Designing a minibinder for a DUF4242 domain-containing protein

The binder covers a patch of beta strands, with its bordering loops and helices, on the DUF4242 domain-containing protein of Alphaproteobacteria bacterium TMED194. The strands display hydrophobic side chains and threonines, while the rim carries several acidic residues. All structures and effects on binding described here are computed, so they are plausible estimates and not measurements.

Target sequence: MKHFICTHTFHSEDTKKAYFEDNKDITSKEWFASVEGEKVKCIQHWLGDQDFWFCHWIAESENQIHEKLEAIGADKLFLTMAQEMGVYATSDEPNKKLYS

The starting design, a three-helix minibinder of 75 residues: MTKRERARASAERHSDEELRVFVAMNERSIARRQEEQRTDPEANTPLNRALFQLFLNNFAIIKEVIAEVIAERAQ

Structure prediction before any mutation:
């Protein structure tokens, strides 16, 4: 499984409004479940500026991220660009070799 | 698909007006974020700078592609 940082950018103020209205009562569990598939999932969601945001995705390929988002209609609301990251490190694994 | 190819496929699904609105909306957000980074130390962490730079690199590609689509439509 590969790690990606994705940028997500709303197409317009209208799609931004629709996104937040559609998701106004959603829990974190529900949100992450909605983007999970057999070989693709989002594990972190960072909403800094509401016109664009970042997510950390795990997938077998970049295309699986786009296919999942298209399947749930998210591509009509925002544009996604994926960047594969070669190193993933977490403080929860303090003894793992950092640069493999 | 490359980032340019994805940007192009997306741009072709929108009108010239929608594309100009998209660019303007993001340029305002970029200016706002740059001001926040100058005035708020918590907005200017190494992680926040790296993520914002990734967005800027992606947006530069998207903006270039949008300009190409609009220009081609004008011919």
């Amino acid at each position: 499984m590969k790690h990606f940082i994705c940028t997500h950018t709303f197409h317009s103020e209208d799609t931004k409004k629709a996104y937040f209205e559609d998701n106004k009562d959603i829990t974190s569990k529900e949100w992450f479940a909605s983007v999970e598939g057999e070989k693709v999932k989002c594990i972190q969601h960072w909403l800094g500026d509401q016109d664009f945001w970042f997510c950390h995705w795990i997938a077998e390929s970049e295309n699986q991220i786009h296919e999942k988002l298209e399947a749930i209609g998210a591509d009509k609301l925002f544009l996604t660009m994926a960047q594969e990251m070669g190193v993933y490190a977490t403080s929860d694994e303090p003894n793992k070799k950092l640069y493999s | 698909m490359t980032k340019r190819e994805r940007a192009r496929a997306s741009a072709e699904r929108h009108s010239d007006e929608e594309l100009r609105v998209f660019v303007a909306m993001n340029e305002r957000s970029i200016a706002r974020r740059q001001e926040e980074q100058r005035t708020d130390p918590e907005a200017n962490t190494p992680l926040n700078r790296a993520l914002f730079q990734l967005f800027l690199n992606n947006f530069a590609i998207i903006k270039e592609v949008i300009a190409e689509v609009i220009a081609e439509r004008a011919q």

Each step makes replacements in the running best, initially the starting design, and is compared with it. All replacements are in the binder.

Step 1. With M1R, S10D and R32Y, predicted binding is reduced. In helix 2, R32 forms salt bridges with target D49 and D51, whereas the uncharged tyrosine only grazes that loop. The new D10 rests against target L79, a hydrophobic neighbor for a carboxylate, and R1 gives up a marginal contact with target E62. The cost cannot be assigned to any one replacement.

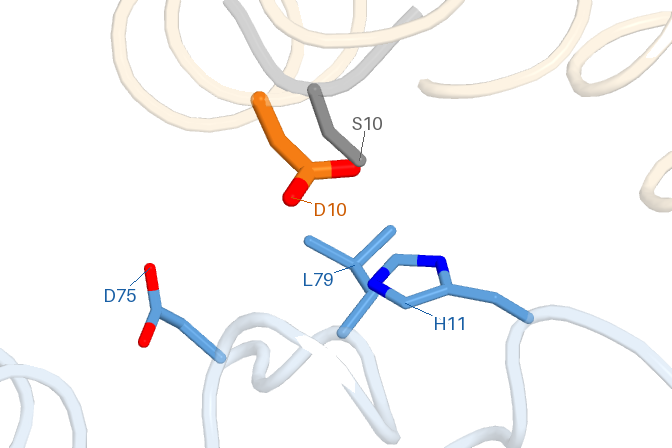
S10D near target H11, D75 and L79, with the old side chain in gray, the new one in orange and the target's residues in blue. Only one of the repeated predictions is pictured each time, with dashes for its possible hydrogen bonds; some don't hold up in repeat predictions, and the text doesn't count them.

Step 2. The combination R6K, M25R and F55M ranks lower. In helix 1, K6 trades the arginine's hydrogen bonds to target N63 and H66 for a salt bridge with target E70. In helix 2, R25 pairs with target D51 but gives up methionine's contacts with target F10 and E13, and binder R32 loses its own bridge to D51. In helix 3, M55 still meets target F52 and F54, though without an aromatic ring, which may weaken the fit.

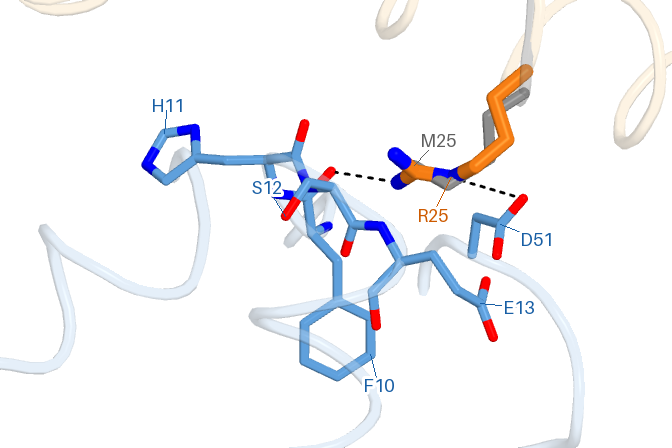
M25R with target F10, H11, S12, E13 and D51.

Step 3. The predicted effect of F22D is negative. From helix 2, the phenylalanine lies across target T9, F10 and H11, but aspartate reaches only H11. A short, charged side chain probably leaves uncovered the surface that the ring buries.

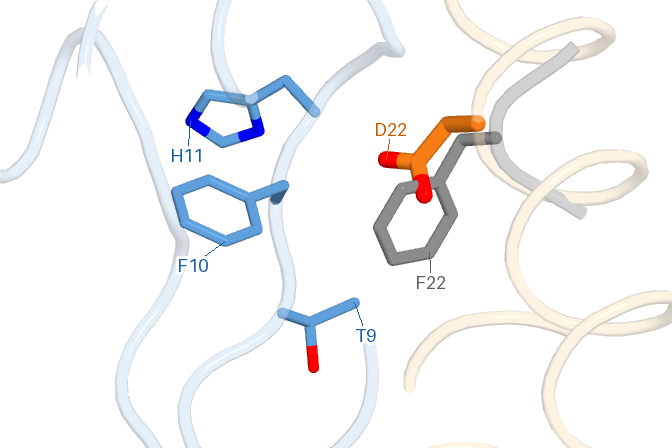
F22D beside target T9, F10 and H11.

Step 4. K3P, R32L and N58T together make the design much less likely to bind, by the model. Proline cannot reproduce the hydrogen bond from K3 to target Q83, and it hardly reaches target M81. Leucine at 32 forfeits the salt bridges to target D49 and D51. Threonine at 58 stays against M81 but lacks the asparagine's hydrogen bond to target T7. Polar links thus vanish from every binder helix, and the losses may add up.

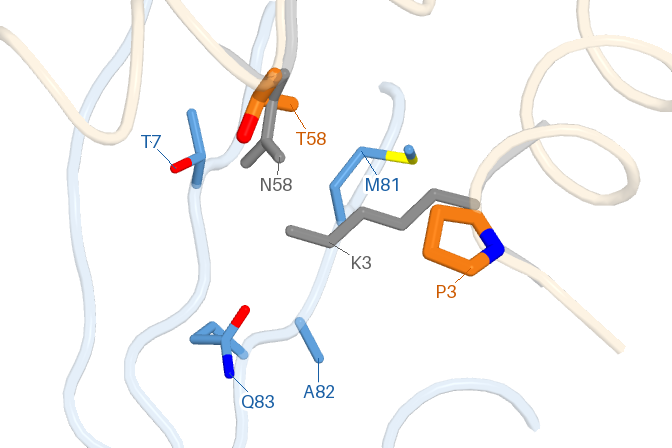
N58T and K3P with target T7, M81, A82 and Q83.

Step 5. I62M ranks lower. The isoleucine in helix 3 touches both L79 and M81 of the target, while methionine keeps only L79. The branched side chain seems to fit this spot better than a flexible one that is also hydrophobic.

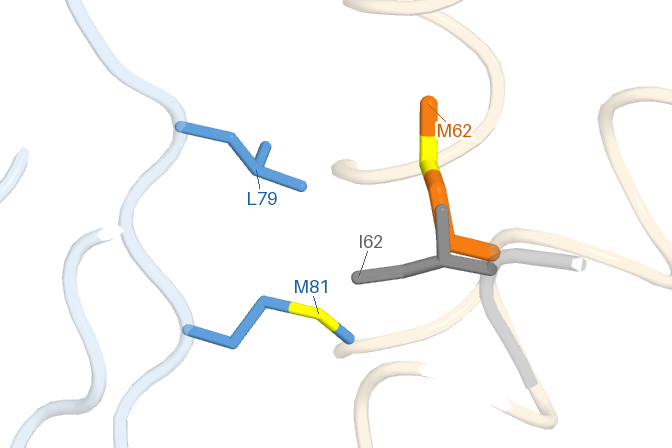
I62M next to target L79 and M81.

Step 6. Predicted binding falls with K3R, R6K and F22M. R3 preserves the lysine's contacts and adds target A82, while K6 again exchanges hydrogen bonds for a salt bridge to target E70. M22 gains target L79 but loses target F10. Losing the ring at 22 would be consistent with step 3, although the contacts single out no cause.

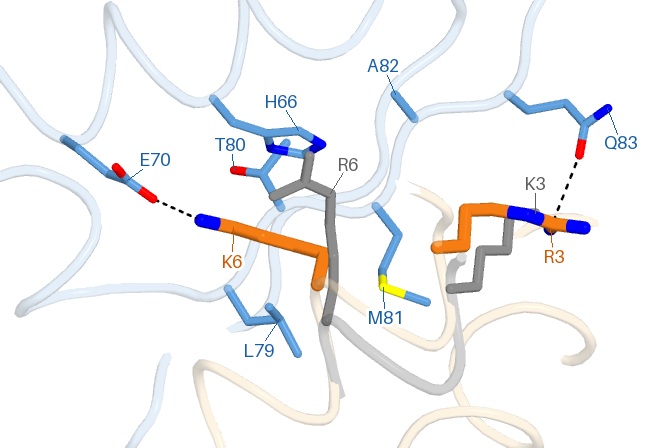
R6K and K3R with target H66, E70, M81, A82 and Q83.

Step 7. For N58A, the predicted effect is negative. Alanine still touches target M81 but cannot hydrogen bond to target T7. Elsewhere, binder K3 shifts from target Q83 to the backbone of A82, and binder R32 loses its bridge to target D51. The bond to T7 may therefore help hold the whole binder in position.

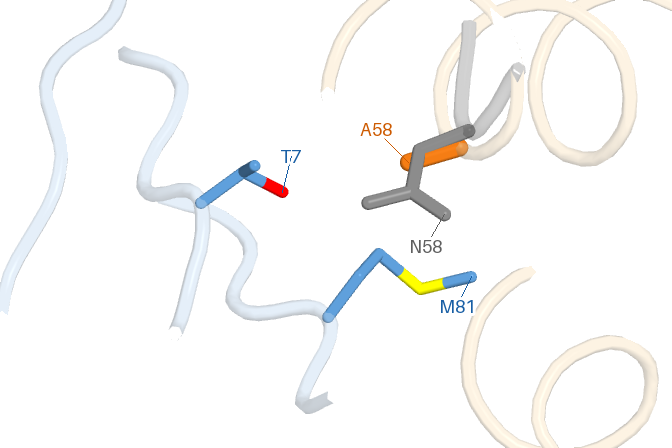
N58A beside target T7 and M81.

Step 8. N58D improves predicted binding and enters the running best. Aspartate is about the size of asparagine and keeps both the hydrogen bond to target T7 and the contact with target M81. The unchanged contacts do not explain the gain, though a carboxylate may accept the threonine's hydrogen bond more strongly. Of the residues tried here, those that make this bond fare best.

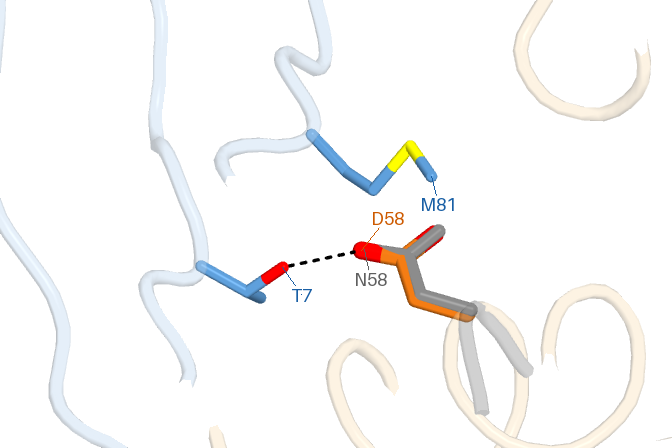
N58D beside target T7 and M81.

Step 9. A design with R6Q, F22L and F52Y ranks lower. Q6 keeps a hydrogen bond to target H66 and adds one to the backbone of target A82, but loses the salt bridge that R6 makes to target E70 in the running best. L22 gives up target T9 and F10 while gaining L79. In helix 3, the more polar Y52 only brushes target F52, and binder L54 and F55 both lose target T7. Looser packing over the strands is a plausible cause.

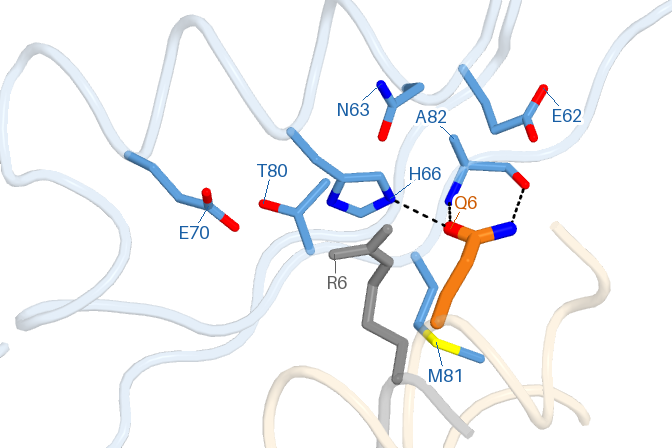
R6Q with target E62, N63, H66, E70 and A82.

Step 10. M25R, L56V and N57G make the design more likely to bind, by the model, and all three are carried forward. Where methionine rests against target S12 and E13, arginine forms salt bridges with target E13 and D51, despite the nearby positive charge of target K16. Binder N26 gains a hydrogen bond to target T9, and binder R6 and R32 gain bridges to target E62 and D49, respectively. Positions 56 and 57 have no lasting contact with the target, but could affect helix 3 itself. R25 appears to suit the acidic rim, yet it is also part of the lower-ranking design of step 2, and neither step isolates it.

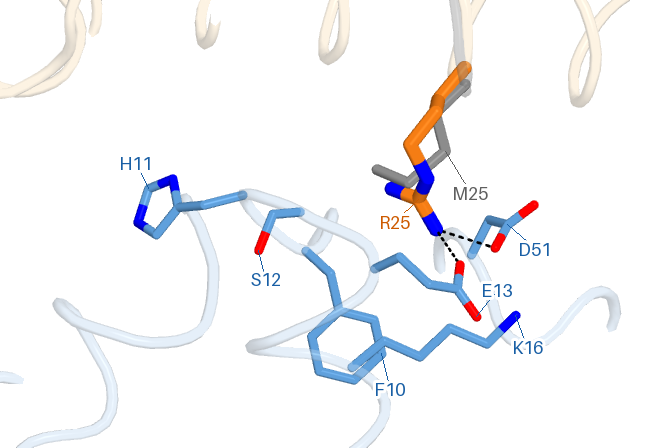
M25R with target S12, E13, K16 and D51.

Step 11. R6H, F22A and F55T sharply reduce predicted binding, and the model can no longer place the binder reliably. In the running best, R6 engages target E62, H66 and M81, F22 covers target T9 to H11, and F55 spans target T7, T9, F52 and F54. Exchanging both rings for small side chains probably removes much of the buried surface, though the histidine may also contribute.

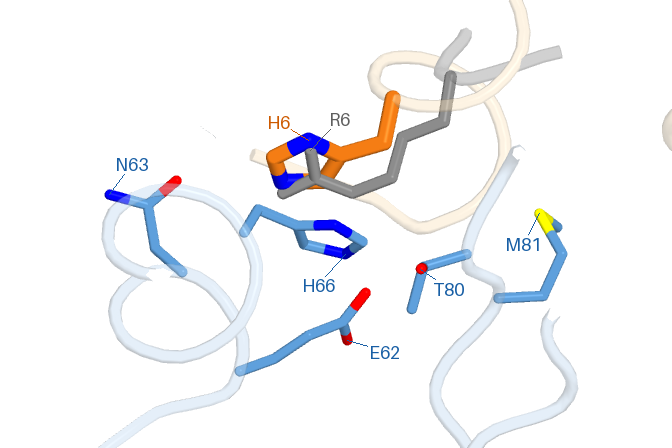
R6H with target E62, N63, H66 and M81.

Step 12. R73Q leaves predicted binding essentially unchanged and is not kept. Near the end of helix 3, neither side chain makes a sustained contact with the target. Binder R6 and R32 lose their salt bridges while binder R25 and R32 gain hydrogen bonds, which suggests that these rim interactions can rearrange at little cost.

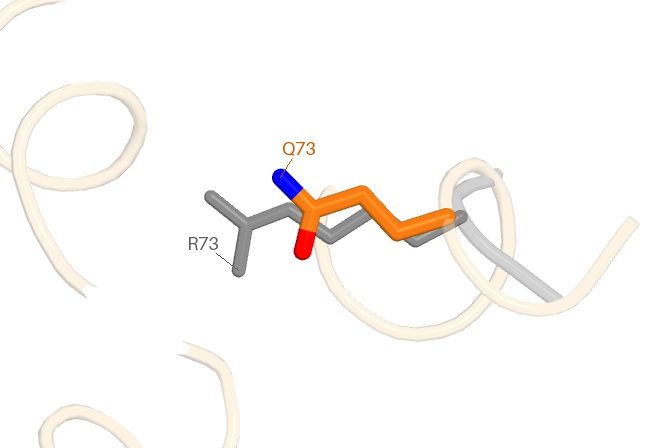
R73Q, with no target residue close enough to be drawn.

Step 13. R6L ranks about level with the running best, which retains its arginine. Leucine loses the salt bridge to target E62 and the hydrogen bond to target H66, but still lies against H66 and M81. Nonpolar contact is apparently enough here. The lost polar bonds of R6 are therefore a doubtful explanation for steps 2, 6, 9 and 11.

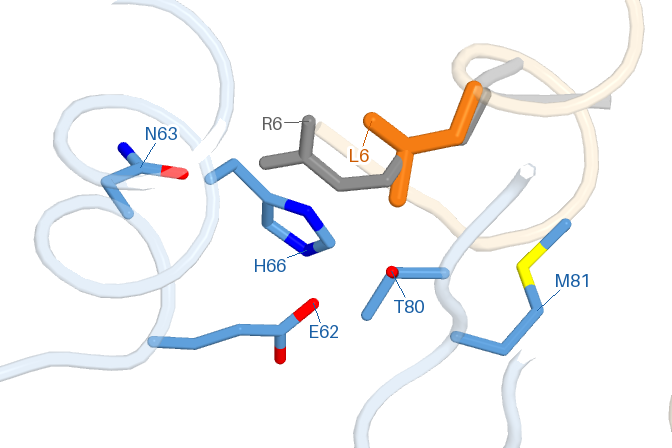
R6L with target E62, N63, H66 and M81.

Step 14. The predicted effect of R4Q, R33E and F52L is positive, and this design becomes the running best. Position 4 stays clear of the target. In helix 2, E33 keeps the arginine's contact with target F52 and adds target Q50. Binder L52 also holds on to target F52, so an aromatic ring appears unnecessary at this position. These modest changes do not reveal the source of the gain. It comes even as binder R32 loses its bridges to target D49 and D51, which cautions against blaming those bridges for earlier declines.

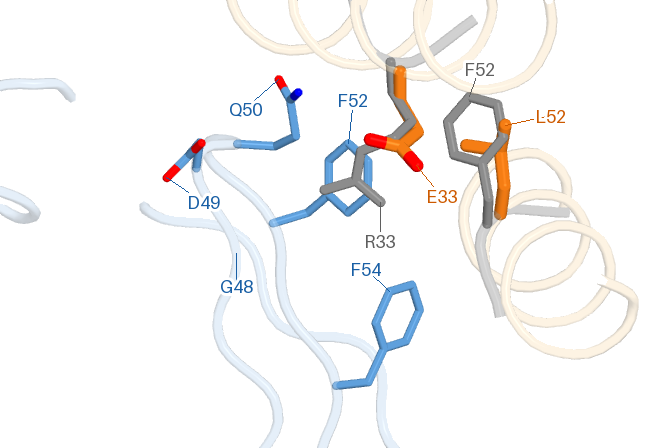
R33E and F52L with target D49, Q50, F52 and F54.

Step 15. With K3V, A7W and I30E, the design ranks far lower, and no dependable bound arrangement emerges. Valine cannot make the lysine's hydrogen bond to target Q83. Tryptophan adds bulk where alanine just reaches target M81, and glutamate puts a charge where isoleucine skims target F52. Crowding or a poorly accommodated charge could be responsible, but the three effects cannot be separated.

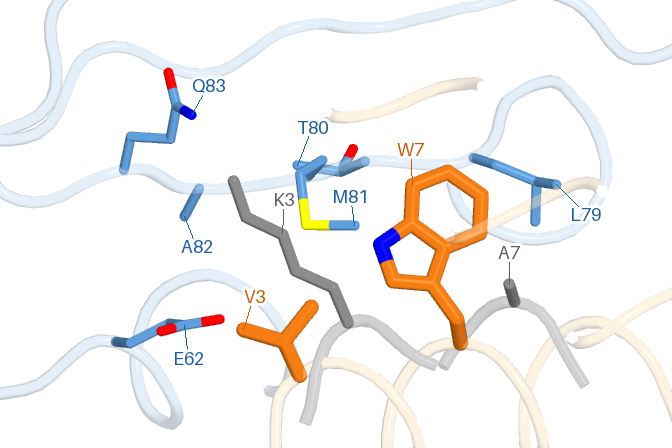
K3V and A7W with target M81, A82 and Q83.

Step 16. I30Y greatly reduces predicted binding. Both side chains make only glancing contact with target F52, so the direct contacts explain little. Elsewhere, binder N26 loses its hydrogen bond to target T9, binder E33 leaves target F52, and binder R6 leaves target M81. The larger ring may disturb how helix 2 sits, shifting the rest of the interface.

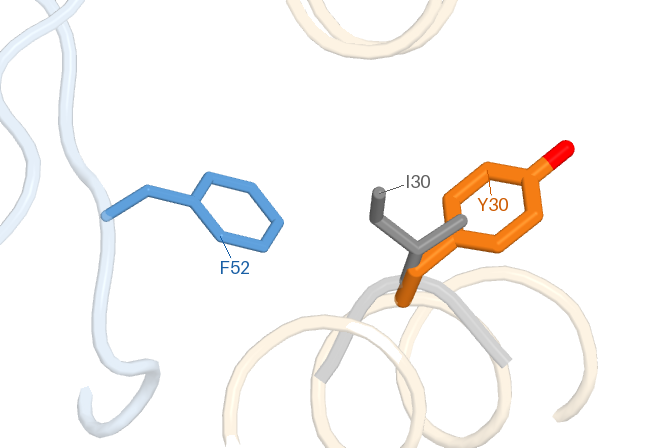
I30Y beside target F52.

The best design overall comes from step 14 and carries R4Q, M25R, R33E, F52L, L56V, N57G and N58D. It ranks far higher than the starting design, and its interface is predicted with confidence.

Final sequence: MTKQERARASAERHSDEELRVFVARNERSIAREQEEQRTDPEANTPLNRALLQLFVGDFAIIKEVIAEVIAERAQ

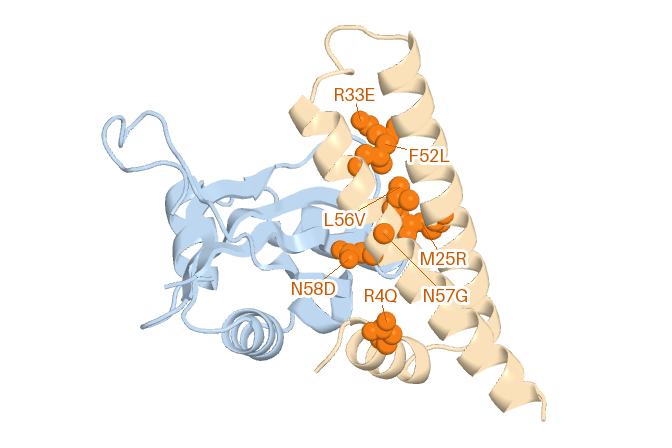
The whole final complex, with the target in pale blue, the binder in pale orange and the side chains that differ from the start as orange spheres.

For this target, the predictions favor hydrophobic cover over the strands. Binder F22 supplies a ring across target T9 to H11, and branched I62 fits target L79 and M81, both supported by single replacements. Binder L51, L52 and F55 cover the target's F52 and F54, and binder L54 meets target I5, T7 and Q83, although none of these is tested alone. Position 58 favors a short hydrogen bond acceptor for target T7, with aspartate ranking highest.

At the rim, the best design places R25 between target E13 and D51, N26 at target T9, E33 by target Q50 and K3 at target Q83. Individual salt bridges from binder R6 and R32 appear dispensable, and position 6 accepts leucine as well as arginine. The predictions weigh against a small, charged residue at 22, methionine at 62, loss of the hydrogen bond at 58, and tyrosine in place of I30, even though that isoleucine scarcely meets the target.